Designing a nanobody against an archaeal THUMP domain-containing protein

The target, a THUMP domain-containing protein from a Thermoproteota archaeon (possibly one domain of it): MKTEKGILITTFRGREDDCAEEAWYIFSEIGYTDFWPEKIGMPGIVILKVSFDPIKAVEDLIKYAKDKVWGIRYILKAIPLEIITETDYEKISNAVEVLANKIEENKTYRISVTNRGSSLSSRTIIEKSAEKINRKVDLKNFDYEVIIEILGNISGISILKREQVFSLHKIREQAIKEISGQE

The starting nanobody, numbered sequentially along its chain: QVKLEESGGGSVQAGGSLRLSCAASGHIPSNAVIGWFRQVPGKEREGVARILRSVGNAWYADSVRDRFTISQDNAKNTVYLQMNSLKLEDTAIYYCTLAEGLGSLRPSPDNVWGQGTQVTVSS

The two are predicted to dock like this:
Amino acid sequence: MKTEKGILITTFRGREDDCAEEAWYIFSEIGYTDFWPEKIGMPGIVILKVSFDPIKAVEDLIKYAKDKVWGIRYILKAIPLEIITETDYEKISNAVEVLANKIEENKTYRISVTNRGSSLSSRTIIEKSAEKINRKVDLKNFDYEVIIEILGNISGISILKREQVFSLHKIREQAIKEISGQE
Amino acid sequence: QVKLEESGGGSVQAGGSLRLSCAASGHIPSNAVIGWFRQVPGKEREGVARILRSVGNAWYADSVRDRFTISQDNAKNTVYLQMNSLKLEDTAIYYCTLAEGLGSLRPSPDNVWGQGTQVTVSS
Repeated sequence: MKTEKGILITTFRGREDDCAEEAWYIFSEIGYTDFWPEKIGMPGIVILKVSFDPIKAVEDLIKYAKDKVWGIRYILKAIPLEIITETDYEKISNAVEVLANKIEENKTYRISVTNRGSSLSSRTIIEKSAEKINRKVDLKNFDYEVIIEILGNISGISILKREQVFSLHKIREQAIKEISGQE
Repeated sequence: QVKLEESGGGSVQAGGSLRLSCAASGHIPSNAVIGWFRQVPGKEREGVARILRSVGNAWYADSVRDRFTISQDNAKNTVYLQMNSLKLEDTAIYYCTLAEGLGSLRPSPDNVWGQGTQVTVSS
């Protein structure tokens, strides 16, 4: 079964080219090859199409950034997309079903939907996705987050732990706290 | 001190090809990013193509991605830009540049810059 994978990267409006080049440099320096940036006509959004494990790549980006946080200028957030599919109720819920067994029997989850540029109902997406997951919901203390990113006519789906999303802001906050906490 | 010597510019009709060369002399850092920016008079320099010396991975601006190919010959400390299917909008001064790390992604006075070579595409 052929499945498209990627990384959703956010940046400043009008800086999509700079962000894509920054992503190219960083992932190349880490050792990744065979990835292509794709601009989808949404300001501040770059999709990096990848053949490799996007979760591992984002974990490596987080590790890279801890040593070089002040040199990163354009990548603000990076979210692994384990499955990229057409924006459609059935295709989204099928992608969730494919990934659902990642959640161990005794673990909990929540669903997060970000809807950019589609007429689909986020509530309906949540309901259909929850039907595919035979695990307990915990909105506050979840072990996993089912992330559904609707990006016009394509959607990205991942089931992630909290530590598997890159946030430049959070990494910078932690770096500042470590300097201040030394007081 | 690193120096860059560009060659291969000139005039060509639309649809034609040119090959630019950028020969580097001196000590070249292993983490160097070498490539080209271009500038139309009265506008800011824009990135065209870059190569990370240590791994050989290439980056291309969207406008040139399917038409230009950057490559390197590290034994000669030379980077090449093969420009195919040239369009009128490719007319510009092409500057070779060398810089290190993340700081290399934007034009900077701290980069090593070549003298620039004119590429002119006519109909």

All structures and binding effects described here are computed predictions, and none is a laboratory measurement.

1. Q: What do the nanobody mutations L52N in CDR2 and L102F in CDR3 do? A: Predicted affinity falls sharply, and the starting design remains the current lead. L52 rests against target W24, Y25, S28 and E29, and L102 against target Y25, I26 and G71. The mutant cannot be placed reliably, perhaps because asparagine offers less nonpolar surface or phenylalanine fits poorly.

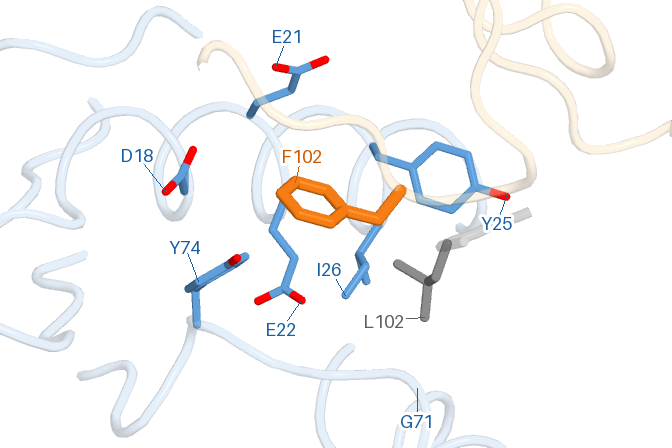
L102F, with the old side chain gray, the new one orange, and target residues including Y25, I26 and G71 blue. In every panel, a dashed line is a polar contact in that particular model; some don't hold up in repeat predictions, and the text doesn't count them.

2. Q: How does R50M in CDR2 fare with L102W? A: The pair is predicted to be severely damaging. R50 forms a salt bridge with target E21 and lies against target W24, and uncharged methionine cannot keep that bridge. Tryptophan may also crowd the site of L102, though no dependable binding mode emerges to separate these explanations.

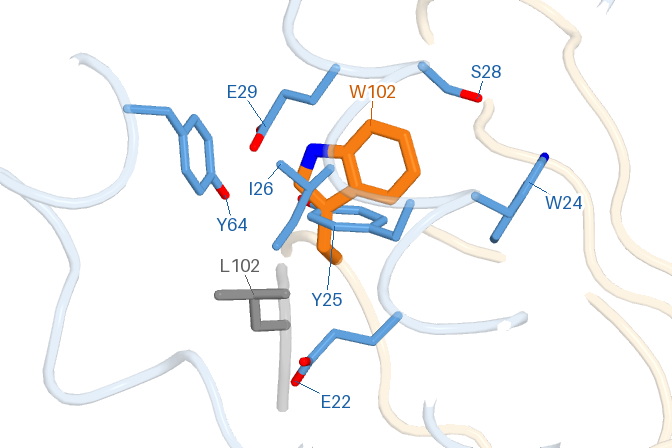
L102W overlaid on the earlier pose, near target E22, Y25 and I26.

3. Q: What about N57K in CDR2 with L105P in CDR3? A: This mutant is expected to reduce affinity and is set aside. N57 hydrogen bonds to target S28 and the Y32 backbone, whereas lysine bonds to the target T33 backbone and touches W24, S28, T33 and F35. Proline shifts the contacts of position 105 from target E21 and E22 to D18, E21 and Y74. Reaching new residues may not repay the lost hydrogen bonds or a constrained loop.

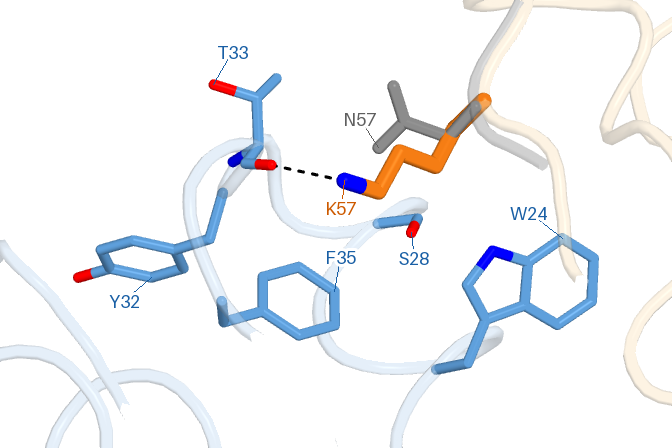
N57K among target W24, S28, Y32, T33 and F35.

4. Q: What follows from G101S and R106L, both in CDR3? A: They are predicted to be strongly deleterious, leaving no credible complex. G101 only grazes target Y25, while R106 pairs with target D18 but sits near the like charge of target R73. Leucine removes attraction and repulsion together, and serine may restrict a backbone shape that glycine allows.

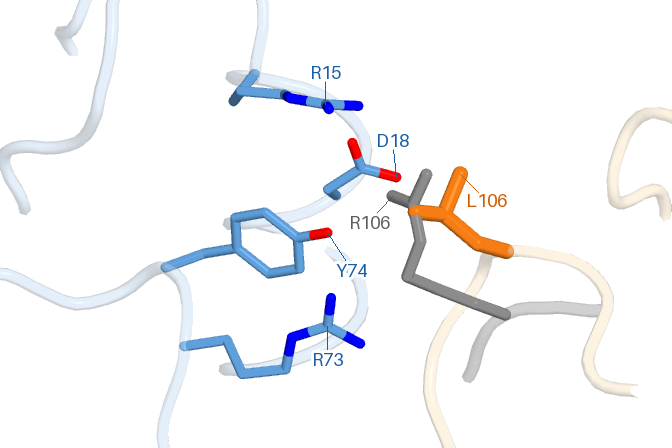
R106L overlaid on the earlier pose, near target D18 and R73.

5. Q: How does CDR2 respond to L52F and V55T? A: Predicted affinity rises, and this mutant becomes the current lead. F52 keeps leucine's contacts with target W24, Y25, S28 and E29, plausibly covering this partly aromatic helix face better. V55 only brushes target S28, but T55 settles against target G31 and T33. Elsewhere, binder N57 gains contact with target W24, and the G101 backbone gains a hydrogen bond to target Y25. Neither mutation can take the credit alone.

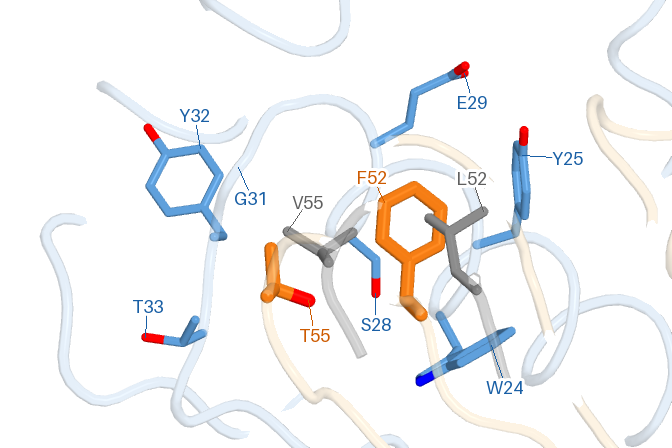
L52F and V55T beside target W24, Y25, S28, E29, G31 and T33.

6. Q: What happens with E100G and S104D in CDR3? A: They are expected to reduce affinity greatly. Both original residues merely skim target Y25, so direct contacts do not explain why the mutant lacks a reliable placement. A looser loop, or a negative charge moved nearer the acidic target helix, might be responsible.

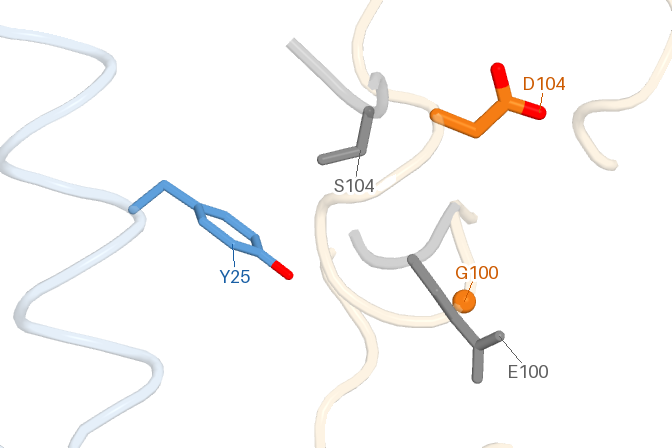
S104D and E100G overlaid on the earlier pose, beside target Y25.

7. Q: Where do G101Q and L105K take the design? A: Predicted affinity falls steeply, with no convincing binding mode. In the current lead, the G101 backbone bonds to target Y25, and L105 lies across target E21, E22 and Y25. Lysine might seem suited to those glutamates, but it may pack less well than leucine, or glutamine may distort the loop.

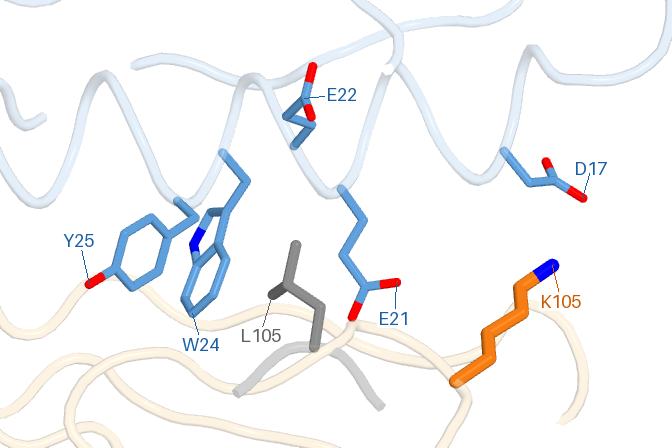
L105K overlaid on the earlier pose, near target E21, E22 and Y25.

8. Q: What is the effect of I34M in CDR1 with R50K? A: The pair is predicted to be beneficial and joins the current lead. K50 preserves arginine's salt bridge to target E21 and its contact with target W24, while neither residue at 34 consistently touches the target. The contacts therefore leave the gain unexplained, although they show that lysine can supply the charge here.

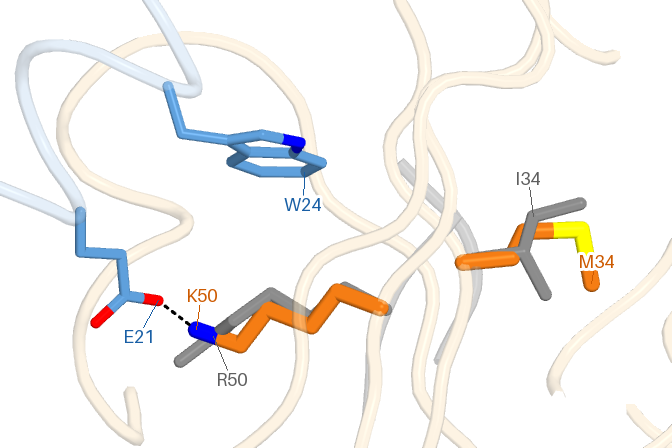
R50K and I34M, with target E21 and W24.

9. Q: How do T55E and R106Q fare together? A: They are predicted to be highly damaging, and the complex becomes uncertain. In the current lead, T55 touches target T33, and R106 remains near target R73 without its earlier salt bridge. Glutamine should ease that repulsion, so the cost may come from glutamate at 55 or from some less visible role of the arginine.

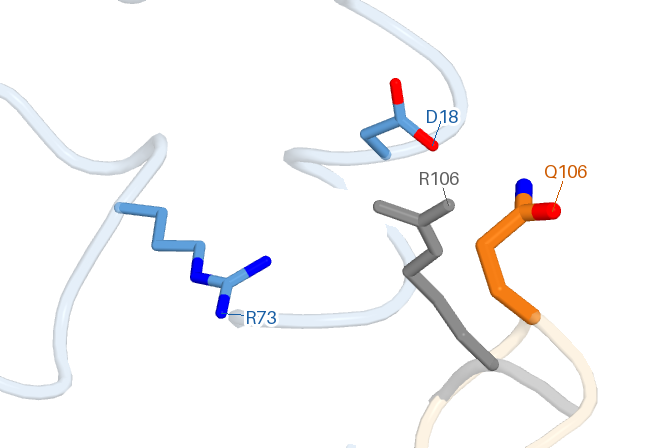
R106Q overlaid on the earlier pose, near target D18 and R73.

10. Q: What comes of A99G and G103S in CDR3? A: They are expected to enhance affinity, and both are carried forward. Neither position makes a lasting target contact before or after, and binder L105 even loses touch with target E22. The contacts offer no explanation, though a change in the loop's preferred shape is possible.

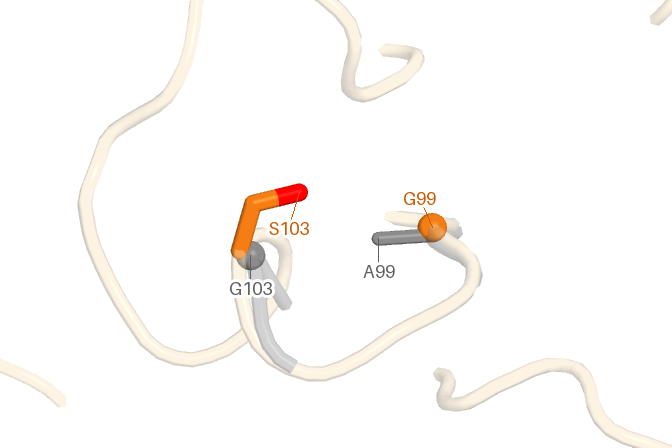
A99G and G103S, with no target residue close enough to be drawn.

11. Q: What about V33M in CDR1 with N57T? A: Predicted affinity falls far below that of the current lead, and no trustworthy placement remains. V33 sits against target W24 and Y25. N57 by now nestles among target W24, S28, T33 and F35, still bonding to S28 and the Y32 backbone. Threonine may be too short for those bonds, or methionine too long for valine's space.

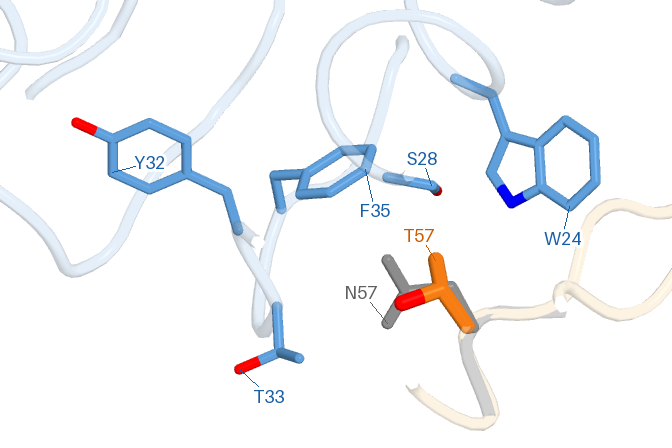
N57T overlaid on the earlier pose, among target W24, S28, Y32, T33 and F35.

12. Q: What do F52N and G101S do? A: They are predicted to be severely deleterious, with no settled binding mode. Asparagine removes the ring covering target W24, Y25, S28 and E29, and serine alters the residue whose backbone bonds to target Y25. Both mutants with N52 fare badly, which suggests a need for nonpolar bulk, though each carries a second mutation.

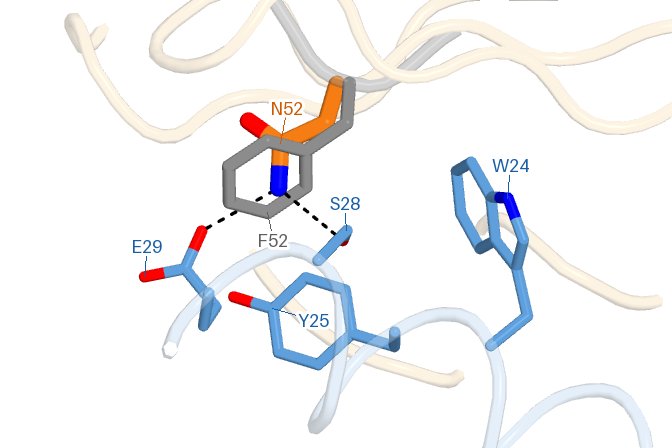
F52N beside target W24, Y25, S28 and E29.

13. Q: What if G101S is paired with I51Y in CDR2? A: A large fall in affinity is predicted, and the mutant's position on the target is unclear. I51 has only glancing contact with target W24, but tyrosine could disturb its binder neighbours K50 and F52. Serine may again compromise the backbone bond from position 101 to target Y25.

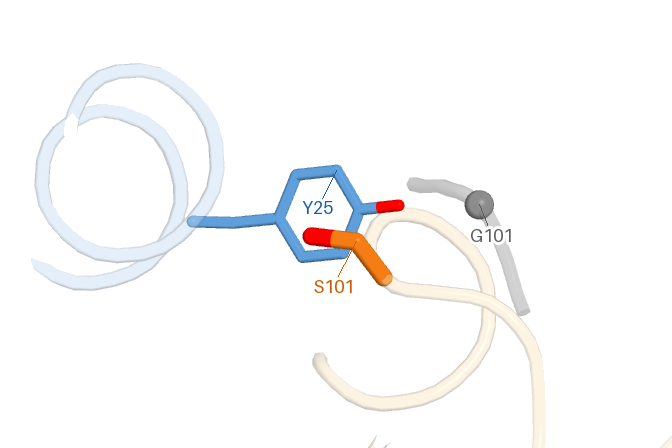
G101S overlaid on the earlier pose, beside target Y25.

14. Q: How does I51Y combine with T55E? A: The combination is predicted to be very damaging and yields no reliable complex. T55 rests on target G31 and T33, where a longer, charged side chain may fit poorly. I51 hardly meets target W24, so any harm from tyrosine may be indirect. Both mutations appear in earlier unfavorable pairs, but neither is tested alone.

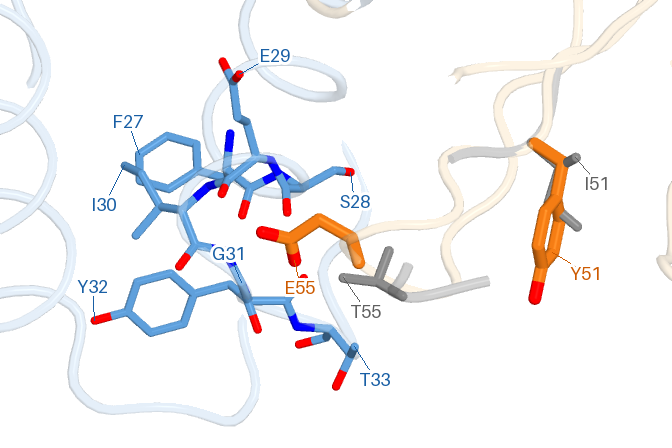
T55E and I51Y overlaid on the earlier pose, near target E29, G31 and T33.

15. Q: What results from N31Y in CDR1 and A58V in CDR2? A: They are expected to reduce affinity drastically, so the current lead stands. N31 lightly touches target Y25 and E29, and the A58 backbone hydrogen bonds to target W24. The mutant has no dependable placement, and added bulk at either site might prevent a close approach.

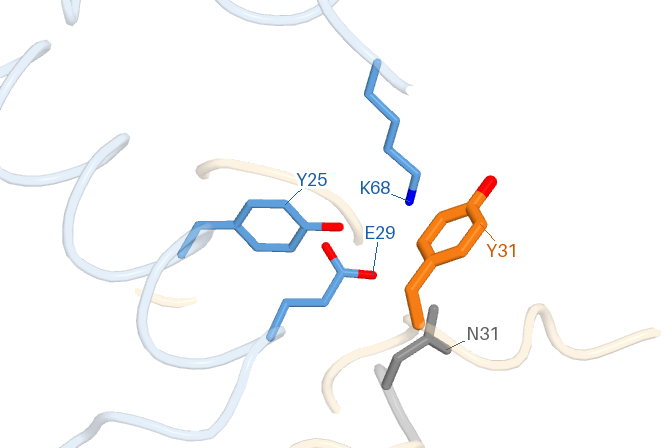
N31Y near target Y25, E29 and K68.

The best design is the mutant from step 10, which carries I34M, R50K, L52F, V55T, A99G and G103S. Its interface is modelled with confidence, and its predicted binding is far better than that of the starting nanobody.

Its sequence: QVKLEESGGGSVQAGGSLRLSCAASGHIPSNAVMGWFRQVPGKEREGVAKIFRSTGNAWYADSVRDRFTISQDNAKNTVYLQMNSLKLEDTAIYYCTLGEGLSSLRPSPDNVWGQGTQVTVSS

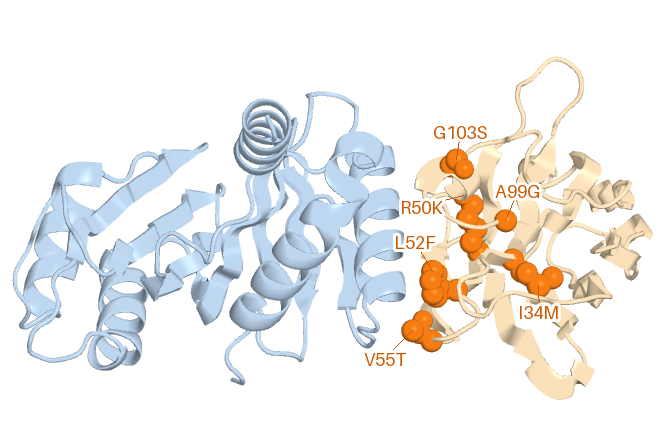
The final complex, with the target pale blue, the binder pale orange, and side chains that differ from the start as orange spheres.

The predictions favor a binder that covers target W24 and Y25 with nonpolar side chains: valine at 33, phenylalanine at 52, tryptophan at 59 and leucines at 102 and 105. Around that patch, they favor a positive residue at 50 for target E21, a compact threonine at 55 against target G31 and T33, and asparagine at 57 for hydrogen bonds to target S28 and the Y32 backbone. The backbones of binder A58 and G101 bond to target W24 and Y25 respectively, and framework D62 forms a salt bridge with target K39.

Because every mutant carries two mutations, the cautions are inferences. The predictions argue against replacing binder G101, removing the charge at 50, or placing asparagine at 52, an aromatic ring at 102, glutamate at 55 or tyrosine at 51. They also favor keeping N57, L105 and R106, even though R106 sits beside a like charge on the target.